Engineer: The target is an Immunity protein 30 domain-containing protein, possibly just one domain of it: MFTDTLSSFLEKLASEEDLDEWYLSTFIDENIYSLSPTEAFEFSSHVIKLIKEKAPPDYTYELLSILLALQRQSNTTQIPETLKNSLNLFDDLIKKNPEKYVLNLAHELAQNYRIKL

The starting design is a 70-residue minibinder: LEFLAGKNPREQQIEGEEILENAPIDEIDDVAEEIFAILLERAERGGPAALDLFEQIRADLQEVVEERKQ

How does it sit?

Analyst: Every structure and binding effect here is calculated, not measured. Binder helix 4 runs from the target's W22, S25 and Y33 across to K100 and N104. Helix 2 meets the target's Y23, Y61 and Y101, and helix 3 forms a salt bridge with its E21.

Engineer: Each round tests a binder swap against the current lead. What about E17D? In helix 2, E17 rests against target K100, near the like-charged E99.

Analyst: The predicted effect is neutral. D17 keeps the K100 contact and no longer crowds E99, while binder Q56 loses target L105. The start remains the current lead.

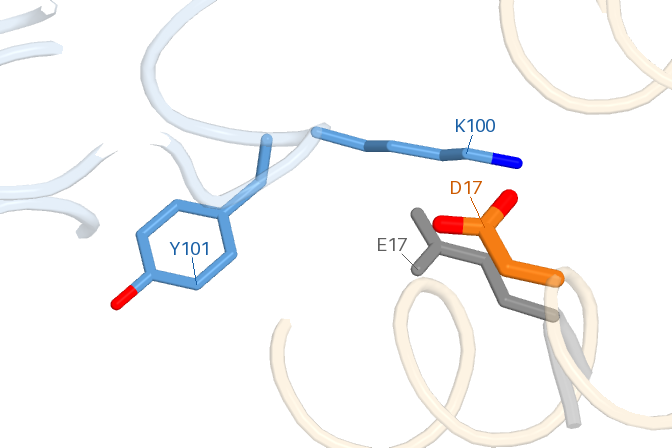
E17D beside target K100 and Y101, with the old side chain gray, the new one orange and target residues blue. The close-ups each come from a single predicted structure, whose polar contacts are dashed; the discussion ignores those that don't recur across predictions.

Engineer: And A5P, in helix 1, where alanine grazes target E21?

Analyst: The calculation has no real preference, so alanine stays. P5 makes no lasting target contact, and there was probably little to lose.

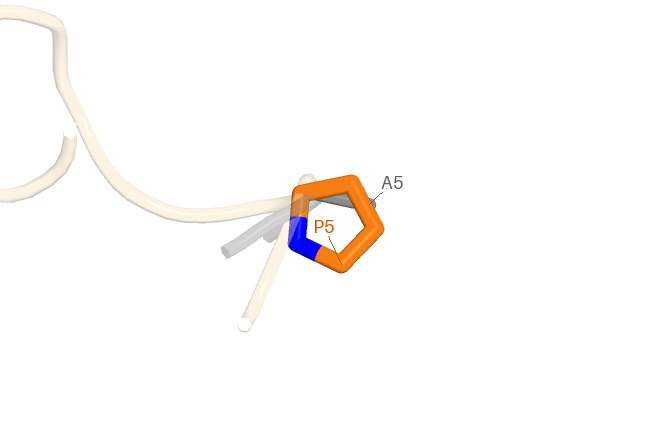
A5P, with no target residue near enough to draw.

Engineer: E67 in helix 4 forms a salt bridge with target K100. What does E67D do?

Analyst: It is about level by the score and is not kept. The shorter acid still pairs with K100, so charge seems to matter more than reach.

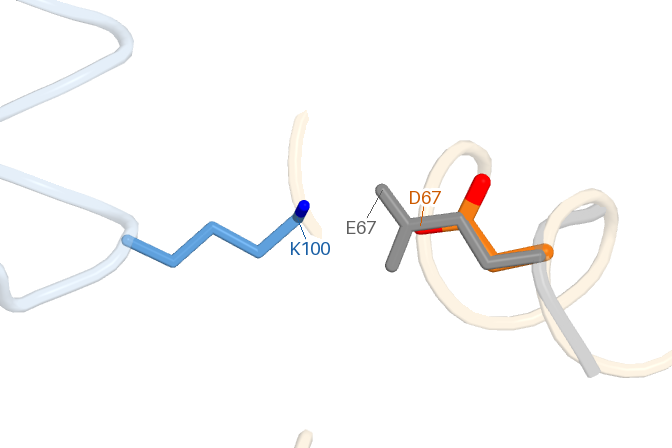
E67D with target K100.

Engineer: A49 in helix 4 nestles among target S25, I28, D29 and Y33, its backbone hydrogen-bonding to D29. How about A49P?

Analyst: It is predicted to diminish binding sharply, and no reliable pose emerges. Proline lacks a backbone NH to donate, and its ring probably crowds this snug site.

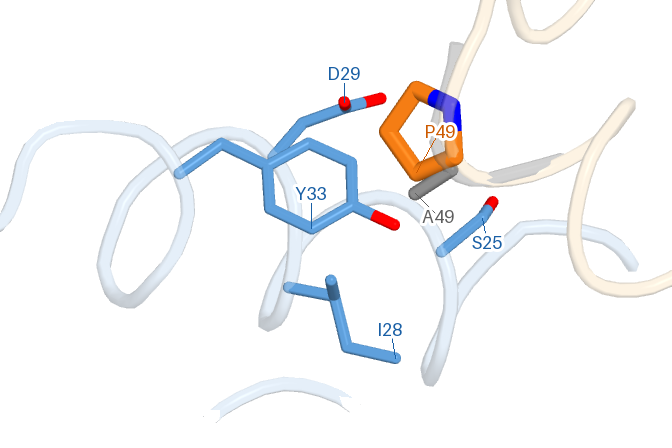
A49P overlaid on the earlier pose, with target S25, I28, D29 and Y33.

Engineer: I14 in helix 2 leans on target Y101. What happens with I14V?

Analyst: Predicted binding hardly moves, and isoleucine stays. Valine has no consistent target contact, suggesting that this one contributes little.

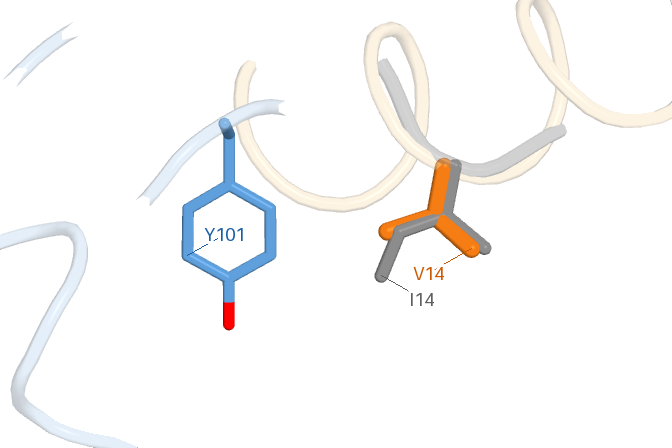
I14V with target Y101.

Engineer: And A50L? That helix 4 alanine lies against target W22.

Analyst: The calculation strongly disfavors it and cannot place the binder confidently. There is probably room for a methyl beside the tryptophan, but not for leucine.

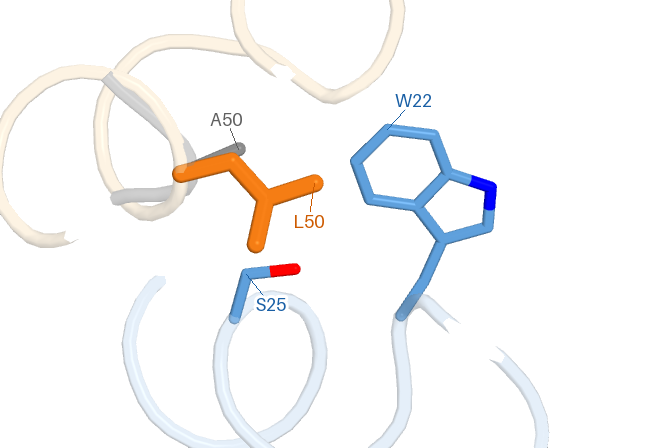
A50L overlaid on the earlier pose, with target W22 and S25.

Engineer: G46 in helix 3 only brushes target W22 and D29. What does G46Q give?

Analyst: The predicted effect is positive, making this the current lead. Q46 lies against W22, plausibly covering ring surface that glycine leaves bare. Binder P9 also shifts from target Y23 and Y61 to E21 and W22, while binder R10 gains Y101 and loses its salt bridge to E62.

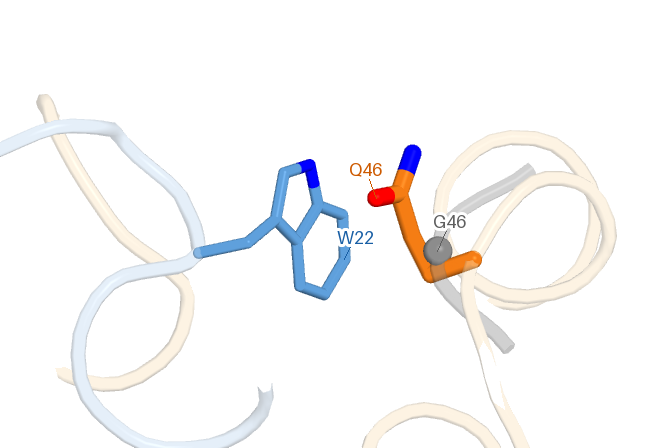
G46Q with target W22.

Engineer: D60 in helix 4 touches and hydrogen-bonds to target N104. How does D60N fare?

Analyst: It is superior by the score and joins G46Q in the current lead. N60 retains N104 and adds target Y101; a neutral amide may tolerate burial beside that ring better than a charge does. Binder P9 returns to Y23 and Y61, and binder G6 gains a backbone hydrogen bond to target E21.

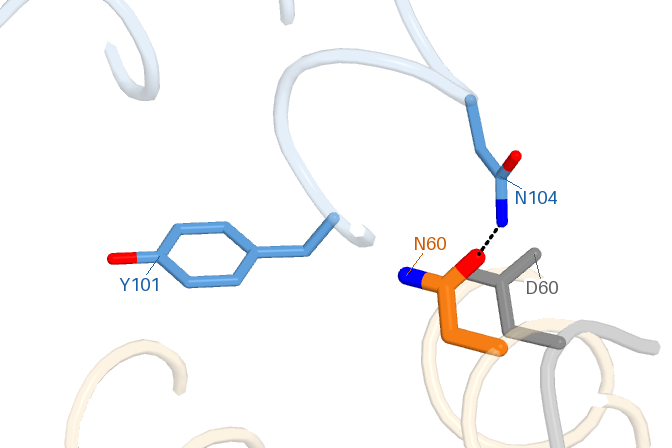
D60N with target Y101 and N104.

Engineer: L53 in helix 4 sits on target L24 and S25. What about L53Y?

Analyst: The predicted effect is strongly negative, with no trustworthy pose. The site likely suits a compact nonpolar group and cannot accommodate tyrosine's ring and hydroxyl.

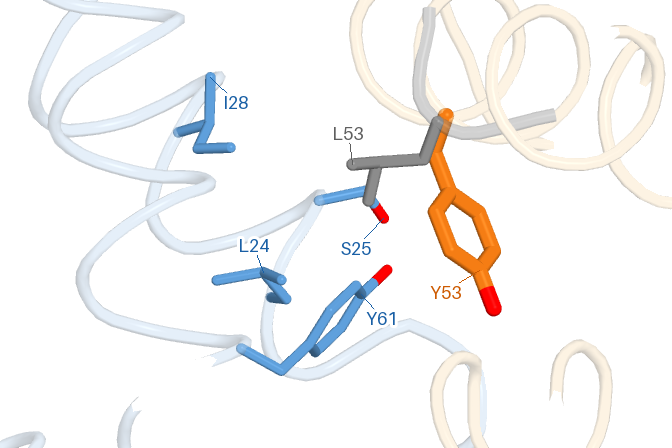
L53Y with target L24, S25, I28 and Y61.

Engineer: Binder loop residue K7 just skims target E21. And K7R?

Analyst: The two are roughly tied by the score, so lysine stays. Arginine keeps the charge and the glancing contact, though binder G6 loses its bond to E21.

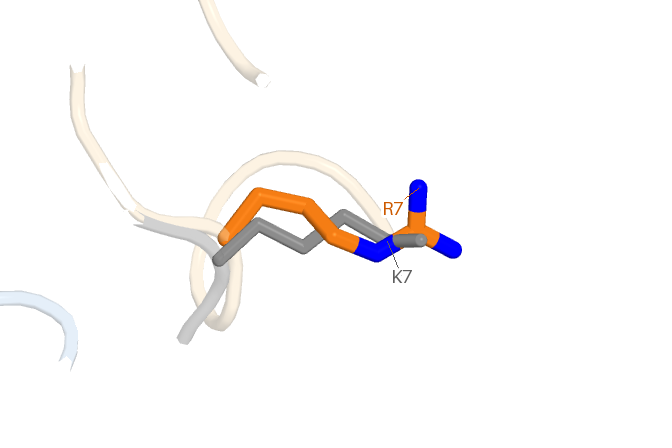
K7R, with no target residue within drawing range.

Engineer: Q46 rests on target W22. What does Q46L do?

Analyst: It is far inferior by the score. Leucine still touches W22, but the binder's G6 bond to E21 and N60 contact with Y101 disappear. Covering the ring is apparently not enough; glutamine's unbranched stem and polar tip may fit this spot better.

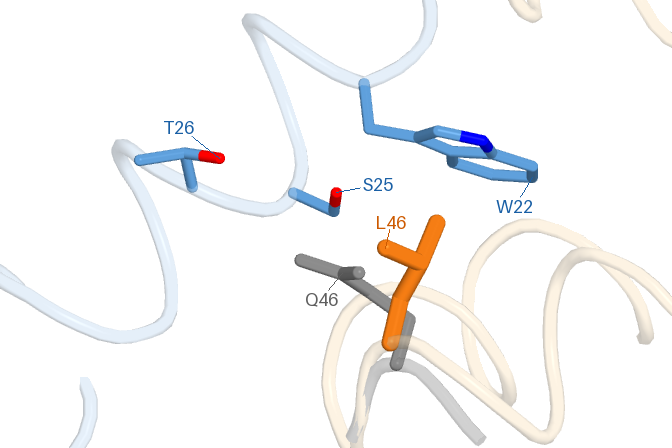
Q46L with target W22, S25 and T26.

Engineer: P9 in helix 2 presses on target Y23 and Y61. How about P9S?

Analyst: This swap is predicted to boost binding and enters the current lead. S9 hydrogen-bonds to Y61, as binder Q13 now does, and binder R10 bonds to target Y101. Binder N8 gains contact with target E21, while G6 and Q12 lose their bonds to it. The new polar network around the tyrosines probably outweighs those losses.

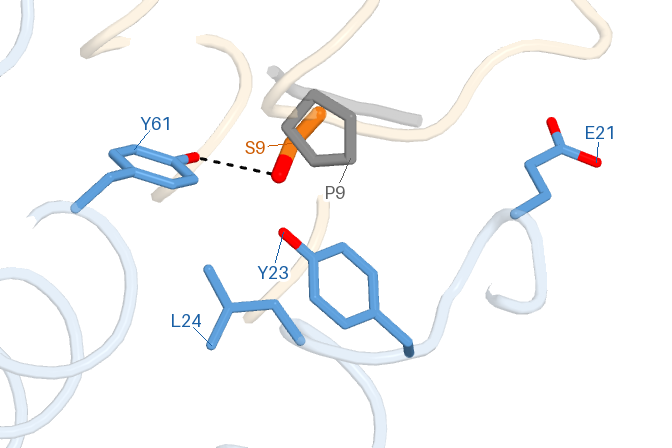
P9S with target E21, Y23, L24 and Y61.

Engineer: Back to K7 and its faint contact with target E21: what about K7I?

Analyst: Predicted binding drops steeply. I7 also only skims E21; binder S9 gains packing on Y61, and R10 loses its bond to Y101. These contacts hardly explain so large a fall. Perhaps the loop needs a flexible, positive residue near this acidic surface.

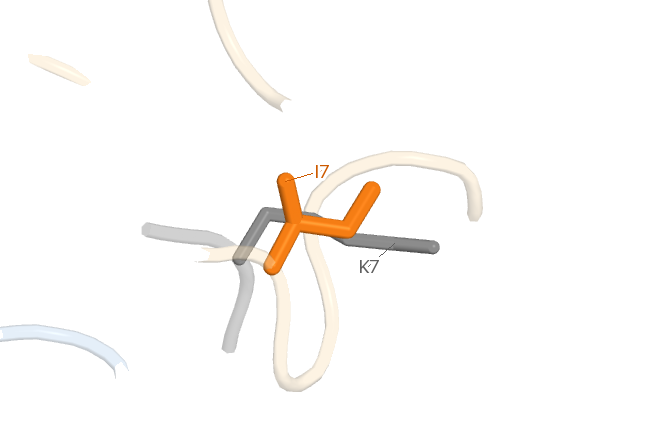
K7I, with no target residue close enough to show.

Engineer: And L53E, replacing the leucine on target L24 and S25?

Analyst: It is heavily disfavored by the calculation. E53 keeps only S25, and the binder's R10 bond to Y101 and Q13 packing on Y61 go too. A charge likely substitutes poorly for hydrophobic contact with L24.

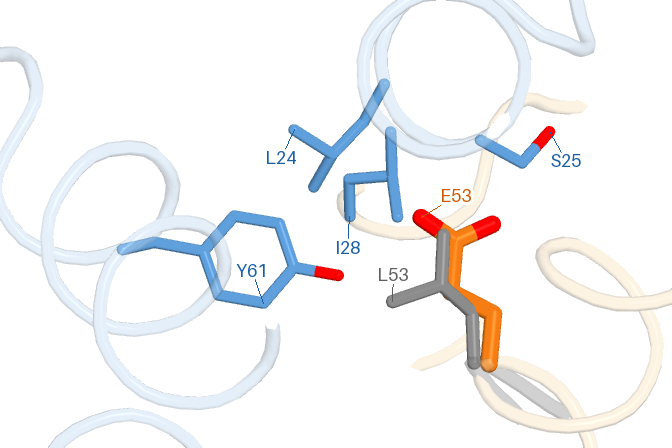
L53E with target L24, S25, I28 and Y61.

Engineer: N60 touches target Y101 and N104, hydrogen-bonding to the latter. What happens with N60D?

Analyst: The predicted effect is very negative, and the pose becomes uncertain. This agrees with the earlier preference for the amide. Aspartate did allow a pose in previous designs, so its cost may depend on the surrounding residues.

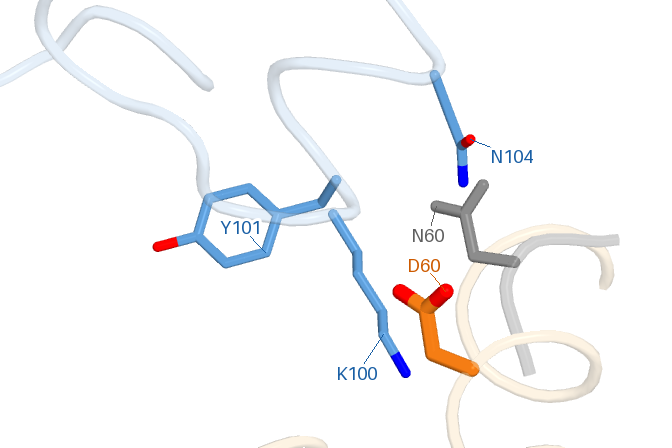
N60D with target K100, Y101 and N104.

Engineer: What about A49D, at the alanine enclosed by target S25, I28, D29 and Y33?

Analyst: It is much inferior by the score, with no dependable placement. Aspartate adds bulk and would put negative charge beside D29. Together with proline, it suggests a tight fit around alanine.

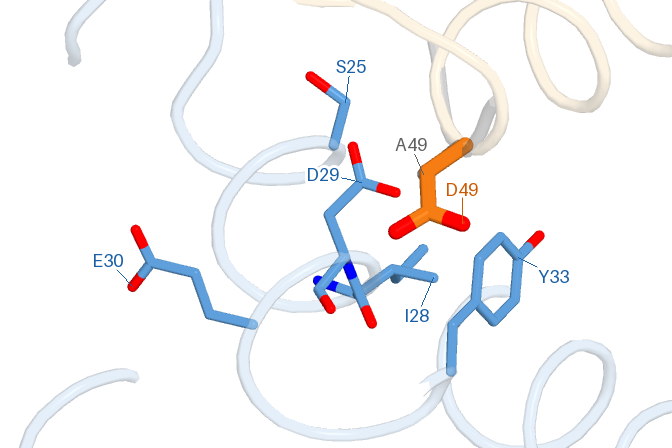
A49D overlaid on the earlier pose, with target S25, I28, D29, E30 and Y33.

Engineer: E17 now only grazes target K100. What does E17D do in this setting?

Analyst: Again the predicted effect is negligible, and glutamate stays. D17 makes the same marginal contact, so the position appears peripheral.

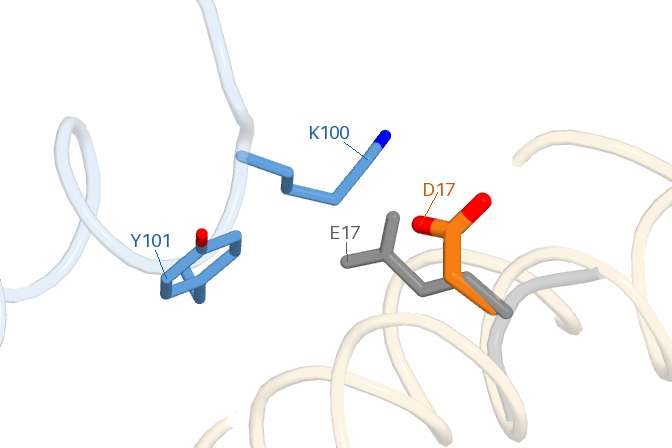
E17D with target K100 and Y101.

Engineer: Which design comes out best overall?

Analyst: P9S+G46Q+D60N, which is far superior to the start by the score and has a confidently predicted interface: LEFLAGKNSREQQIEGEEILENAPIDEIDDVAEEIFAILLERAERQGPAALDLFEQIRANLQEVVEERKQ

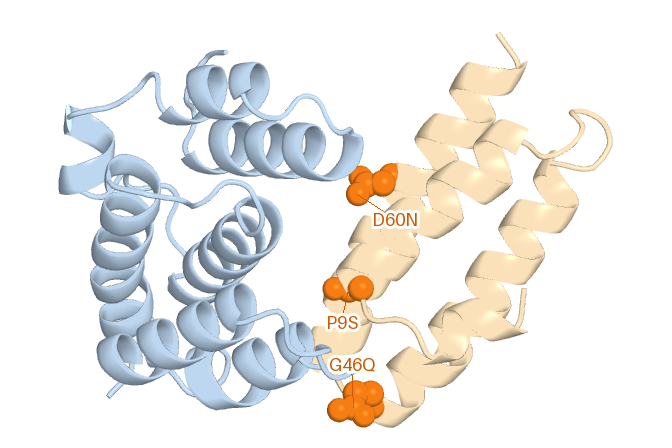
The final complex, with the target pale blue, the binder pale orange and side chains changed from the start as orange spheres.

Engineer: So what does this target want from a binder?

Analyst: The predictions favor a closely fitted helix 4: alanine at 49, with its backbone free to bond to target D29, alanine at 50 against W22, and leucine at 53 on L24 and S25. Around that core they favor neutral polar residues: glutamine at 46 on W22, asparagine at 60 by Y101 and N104, and serine at 9 bonding to Y61.

Binder R10 and Q13 also engage target Y61 and Y101, and R42, D52, Q56 and E63 add polar contacts, though no swap tests them. Either acid at 67 pairs with target K100, and positions 5, 14 and 17 tolerate the changes tried.

The calculations argue against proline at 49, extra bulk at 49, 50 or 53, acids at 49, 53 or 60, and branched hydrophobic residues at 7 or 46.